Researcher: The target is an AprI/Inh family metalloprotease inhibitor from Microvirga.

Its sequence is: MISKDDPGPPAPSAGPAHESPPGVFTAPKRASSFAGSWRATDSKGVSCTIHLSSVSSLDLYKASISKCASESLRNVNTWSFSPDRIVLFSRGSEIAQLSGTEASLRGTLGTSGLALTMTR

The starting minibinder, 69 residues long, is: SSEEELNLYIIEQMELALDIMENLERQLRRNGPDPAIERRLRRYRRYYRKYRRYYERRRRSGLFRFFFQ

In silico complex, binder last:
Amino acid sequence: MISKDDPGPPAPSAGPAHESPPGVFTAPKRASSFAGSWRATDSKGVSCTIHLSSVSSLDLYKASISKCASESLRNVNTWSFSPDRIVLFSRGSEIAQLSGTEASLRGTLGTSGLALTMTR
Amino acid sequence: SSEEELNLYIIEQMELALDIMENLERQLRRNGPDPAIERRLRRYRRYYRKYRRYYERRRRSGLFRFFFQ
Repeated sequence: MISKDDPGPPAPSAGPAHESPPGVFTAPKRASSFAGSWRATDSKGVSCTIHLSSVSSLDLYKASISKCASESLRNVNTWSFSPDRIVLFSRGSEIAQLSGTEASLRGTLGTSGLALTMTR
Repeated sequence: SSEEELNLYIIEQMELALDIMENLERQLRRNGPDPAIERRLRRYRRYYRKYRRYYERRRRSGLFRFFFQ
């Protein structure tokens, strides 16, 4: 069987996110938990719409940008997730690092140091 | 067709890997040797070779499918 899913990178659902021990009151975060449309705004009020996808691309996930007034963010094309942070990339260069909840993320733009929030 | 979609997906992965490699190579030229960047560069070179093997395997299969041209 030859398909994109079989020979390709890890699927968004890969990993042991649902193997938490008894007594854990929160589920482990997964890339799919953060996927979706977000409104990103920096501390100067400049904003973009960021679409985080759970579609894998190499060891990253696809992202796209729309309605974007930020020159820093408009070239974001991929993102990564780890237990406590989201990182936005443009062609492998880190653009921003954020942390928080599945509804509200806070962090900084890597080049300017400006505060960045993502909400939905 | 699903075969065309898979071919485009494989090519897309190769292109992203090359873009990242180019950006990392540029960083090394600009800033000098950096072991962290060199490790990342090796990782994306491995990705590129992986998807190139998928592409080559499918191309060899397509040699018997000239009718898709």

Where does the binder sit?

Modeller: Its helices 1 and 2 lie against the target's loop residues S57 to L60, R91 and G92, and nearby strand residues including K62, F89 and S93. Every structure and outcome here is computed rather than measured, with binding predicted from a model's assessment of the interface.

Researcher: Binder Y47, on helix 2, rests against target L58 and D59. If Y47N goes in, is the complex more or less stable?

Modeller: Far less stable, by prediction. The design has no reliable placement on the target, so its contacts are unknown. Small, polar asparagine probably cannot cover L58 as the ring does.

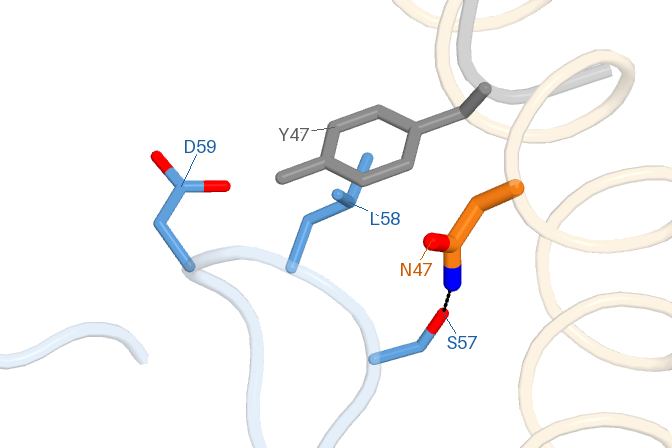
Y47N near target S57, L58 and D59, with the old side chain gray, the new one orange and target residues blue. Dashes in these pictures mark polar contacts in a single prediction; the text follows the consensus of the predictions, so the two can differ.

Researcher: Does Y47V, replacing that same ring over L58 and D59, improve recognition of the target?

Modeller: No, predicted recognition worsens greatly, and the pose is again uncertain. Valine is hydrophobic but short and less suited to a helix, which suggests that greasiness alone is insufficient here.

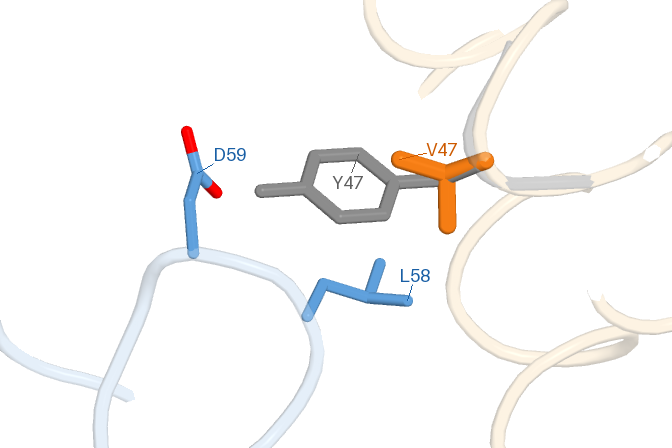
Y47V laid onto the earlier pose, beside target L58 and D59.

Researcher: Binder N23, on helix 1, hydrogen-bonds to the backbone of target R91. True or false: N23Q makes a weaker binder.

Modeller: False; its predicted binding barely shifts. The pose moves, with glutamine lying against target G92 and S93 and hydrogen-bonding to S93, while binder R43 settles against target D59. The new contacts seem to offset the lost bond. The starting design remains the running best.

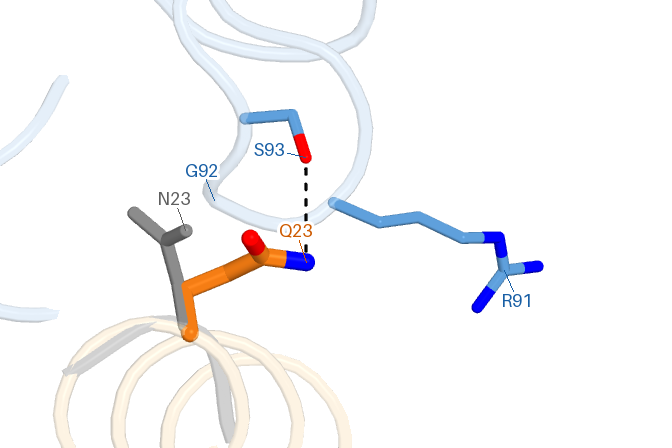
N23Q beside target R91, G92 and S93, with the old binder laid onto the new pose.

Researcher: Binder Y51, on helix 2, contacts target P9 and L58. What does Y51Q do to the strength of the complex?

Modeller: It is predicted to weaken it severely. No trustworthy pose emerges. Flexible, polar glutamine is presumably a poor substitute for a broad ring against those nonpolar side chains.

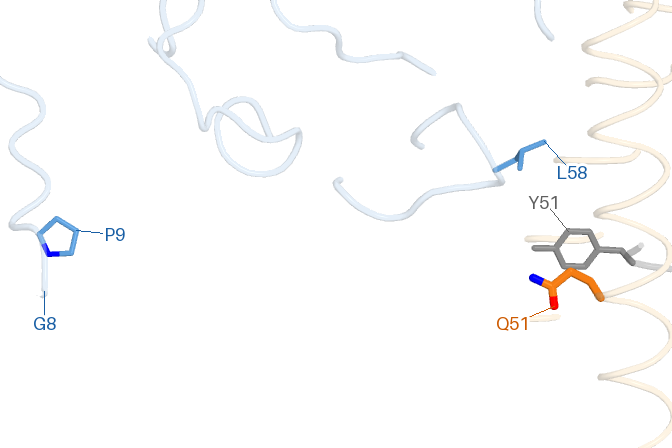
Y51Q with target G8, P9 and L58.

Researcher: Binder I20, on helix 1, sits against target G92. With I20L, would you call the result a stronger or weaker binder?

Modeller: Much weaker, as modelled. Leucine touches target L60 as well as G92, and the pose shifts. Binder L16 gains contact with target T78 and binder N23 with target G92, but binder Y47 loses its packing against target D59. Glycine has no side chain, so the fit against it may depend closely on isoleucine's shape. Extra contacts need not mean a better fit.

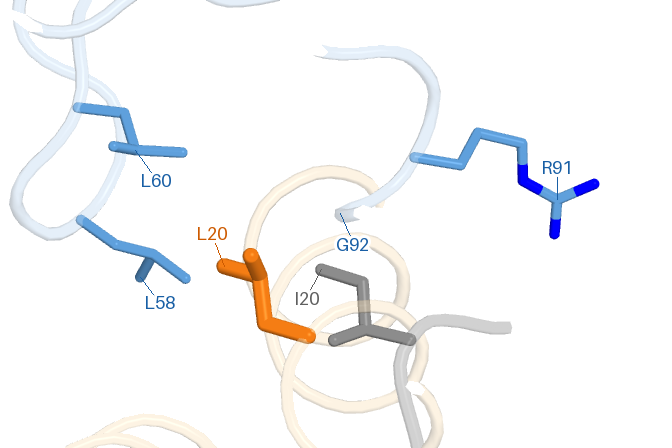
I20L among target L58, L60, R91 and G92.

Researcher: Binder L16, on helix 1, leans on target S57 and L58. Would L16K leave the complex more or less stable?

Modeller: Much less stable in the prediction, with no dependable pose. Lysine likely puts a charge where nonpolar packing is needed, and nearby target K62 may repel it.

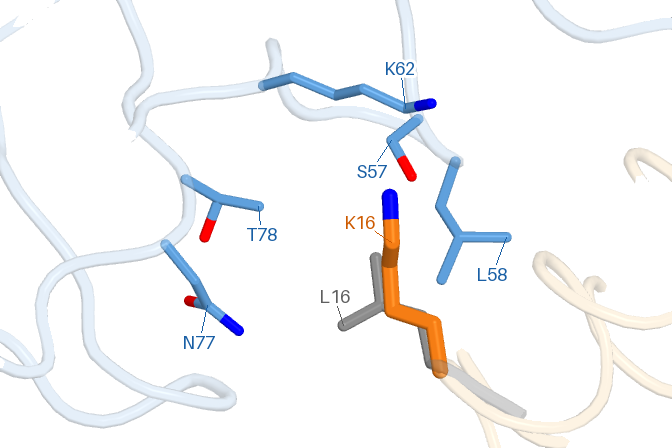
L16K laid onto the earlier pose, near target S57, L58, K62, N77 and T78.

Researcher: Binder Y54, on helix 2, has no lasting contact with the target. Does Y54N confer improved recognition?

Modeller: Yes, predicted recognition improves, and Y54N is carried forward in the running best. Asparagine makes no lasting contact either, but the pose shifts: binder N23 now packs against target R91, and binder Q27 hydrogen-bonds to target S93. The benefit appears indirect, and how the mutation moves the pose is unclear.

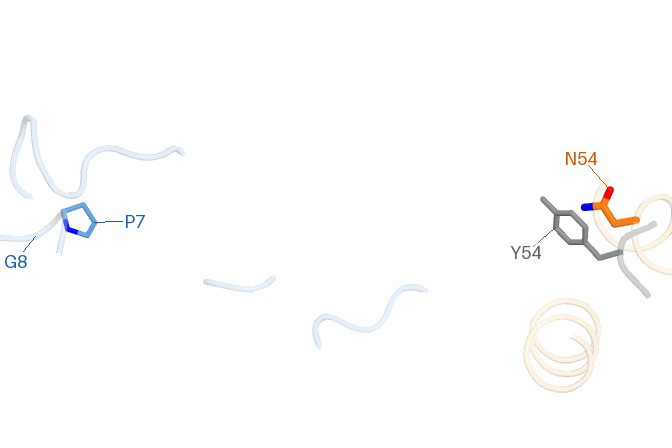
Y54N with target P7 and G8.

Researcher: Binder I11, on helix 1, makes no consistent target contact. True or false: adding I11L weakens binding.

Modeller: True, it is predicted to bind more weakly than the running best. Leucine also stays off the target, yet binder I20 and N23 lose their packing against target R91, and binder Q27 loses its bond to target S93. The mutation may subtly alter how helix 1 presents those residues.

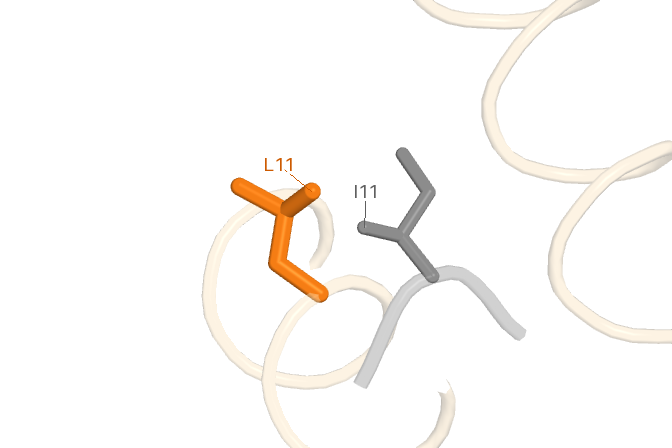
I11L, with no target residue close enough to be drawn.

Researcher: Binder Y47 still lies over target L58 and D59. What does Y47F do to the strength of the complex?

Modeller: It strengthens the modelled complex, so Y47F joins Y54N in the running best. Phenylalanine touches the same residues, so the contacts alone don't explain the gain. Taken with asparagine and valine, it suggests that the position needs a large ring, while tyrosine's hydroxyl may be costly to bury.

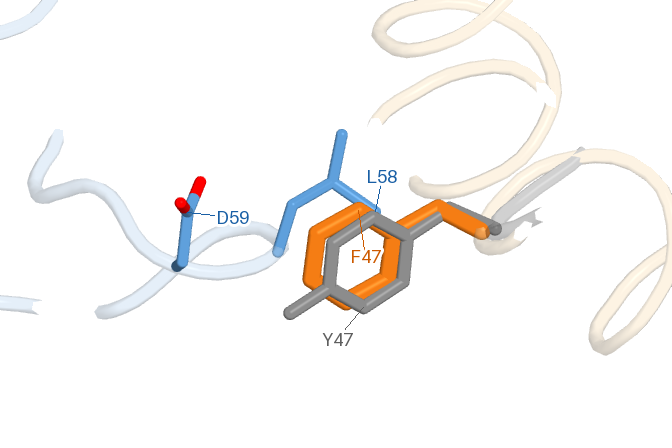
Y47F beside target L58 and D59, with the old binder laid onto the new pose.

Researcher: Binder R43, on helix 2, forms a salt bridge with target D59. Would R43K give a stronger or weaker binder?

Modeller: Weaker, by prediction. Lysine keeps the salt bridge and packs against D59, while binder R40 loses contact with target F89. Charge alone seems insufficient; arginine's broad, flat tip may pair better with the carboxylate.

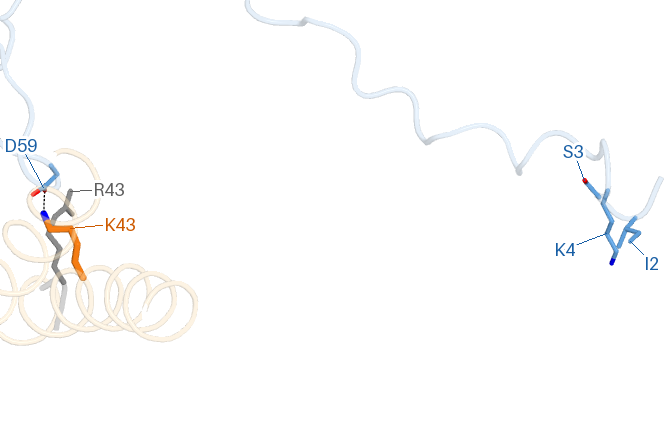
R43K with target I2, S3, K4 and D59.

Researcher: Binder L24, on helix 1, only grazes target G92 and S93. With L24F, is the complex more or less stable?

Modeller: About equally stable, as computed, so the running best keeps leucine. The ring rests on target G92, while binder R40 comes away from target F89. These changes may cancel, or neither may matter much.

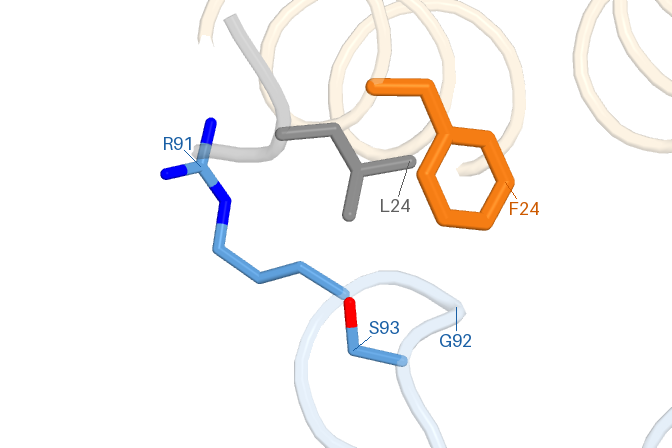
L24F near target R91, G92 and S93.

Researcher: Binder F64, on helix 2, has no persistent target contact. Does F64M improve recognition?

Modeller: No; predicted recognition is essentially unaffected, and the mutation is not kept. Methionine doesn't engage the target either, probably because this end of the helix lies outside the interface.

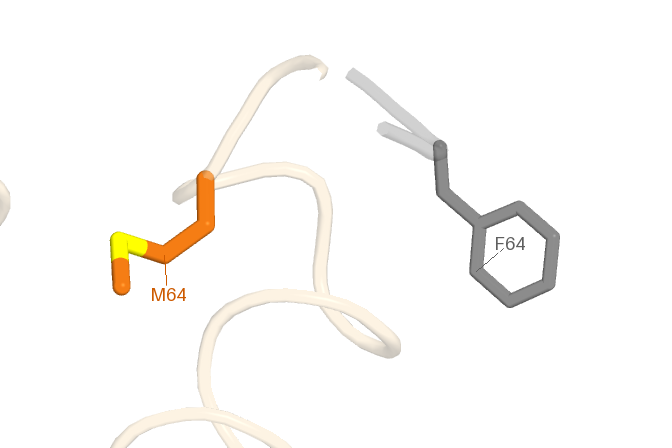
F64M with the old binder laid onto the new pose and no target residue near enough to show.

Researcher: Binder R40, on helix 2, lies against target F89 and hydrogen-bonds to the backbone of target G92. True or false: R40K makes the binder weaker.

Modeller: False; its expected binding hardly changes, and the running best stands. Lysine retains the backbone bond but gives up F89, which suggests that this packing contributes little.

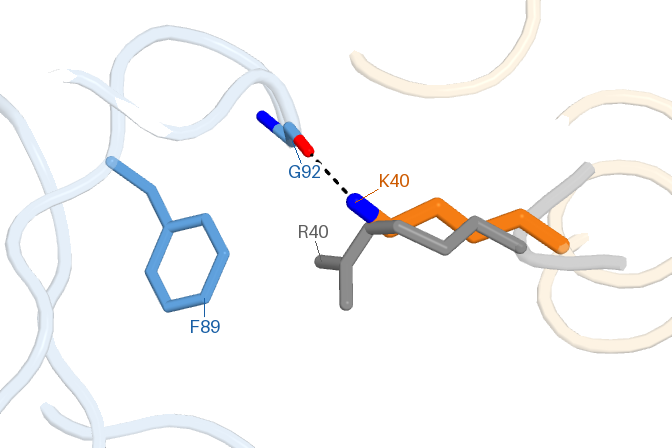
R40K beside target F89 and G92.

Researcher: Binder A17, on helix 1, just brushes target L58. How does A17V affect the strength of the complex?

Modeller: It weakens it sharply in the prediction. Valine presses against L58, and binder L16 loses contact with target S57. The likely explanation is crowding: alanine leaves room for L58, whereas a branched side chain disturbs the neighbouring fit.

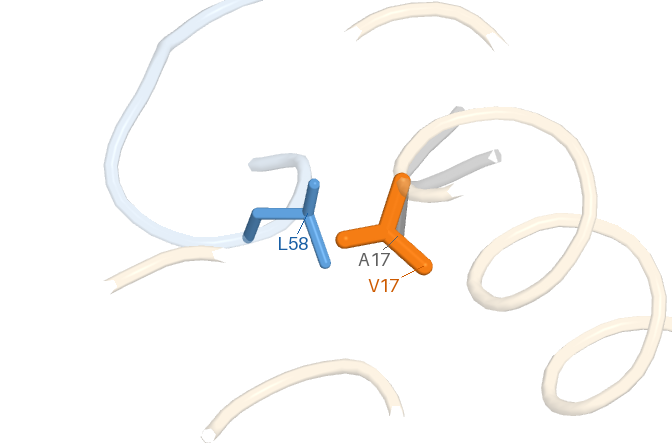
A17V next to target L58.

Researcher: Binder R26, on helix 1, holds its positive charge near that of target R91. Would you call the R26L design stronger or weaker?

Modeller: Neither; predicted binding is comparable to the running best, which keeps R26. Leucine removes the like-charge pairing and makes no regular target contact. The repulsion is probably mild, perhaps because water screens it.

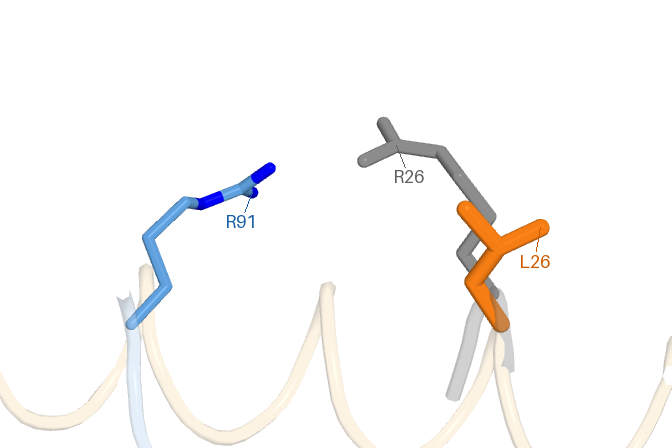
R26L with target R91.

Researcher: Back to binder R40, which touches target F89 and bonds to the backbone of G92. If R40P goes in, is the complex more or less stable?

Modeller: About equally stable, as modelled, so it is not adopted. Proline has no sustained target contact. Together with the lysine result, that suggests both the packing and the hydrogen bond are dispensable, though it doesn't make proline safe elsewhere in a helix.

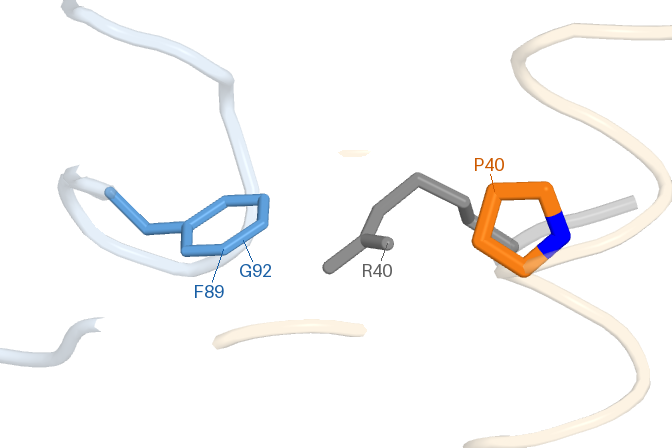
R40P with target F89 and G92.

Researcher: Which design is best overall?

Modeller: Y47F+Y54N, which is predicted to bind far better than the start and has a confidently modelled interface.

Its sequence is: SSEEELNLYIIEQMELALDIMENLERQLRRNGPDPAIERRLRRYRRFYRKYRRNYERRRRSGLFRFFFQ

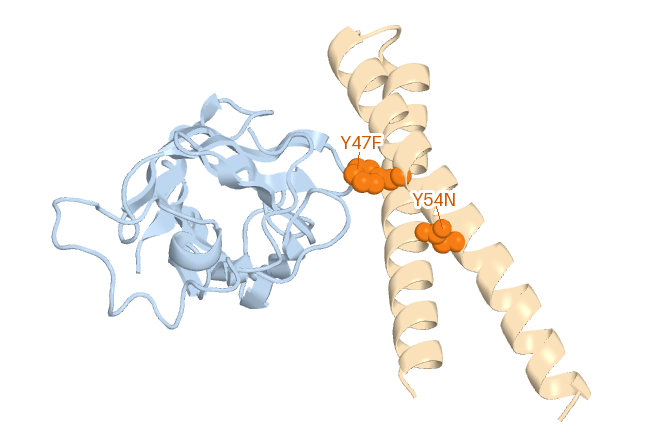
The final complex, with the target pale blue, the binder pale orange and the Y47F+Y54N side chains as orange spheres.

Researcher: What does this target want from a binder?

Modeller: The predictions favor a close nonpolar fit around target L58: leucine at binder position 16, a small alanine at 17, and aromatic rings at 47 and 51, with phenylalanine preferred at 47. They also favor isoleucine over leucine at binder position 20, against target G92, and arginine over lysine at 43, opposite target D59.

Polar contacts surround that patch. Binder E12 pairs with target K62, and binder D19 and E22 with target R91. Binder Q13 hydrogen-bonds to target S57 and the L58 backbone, binder Y44 to target D59, and binder Q27 to target S93. None of these is mutated here, so their individual worth is unknown.

Binder positions 23, 24, 26, 40 and 64 tolerate the mutations tried without gaining from them. Positions without direct contact can still matter, since the predictions prefer asparagine at 54 and isoleucine at 11. Above all, they argue against reshaping the side chain at 20, or meeting target L58 with a charge at 16, extra bulk at 17, or smaller, nonaromatic side chains at 47 and 51.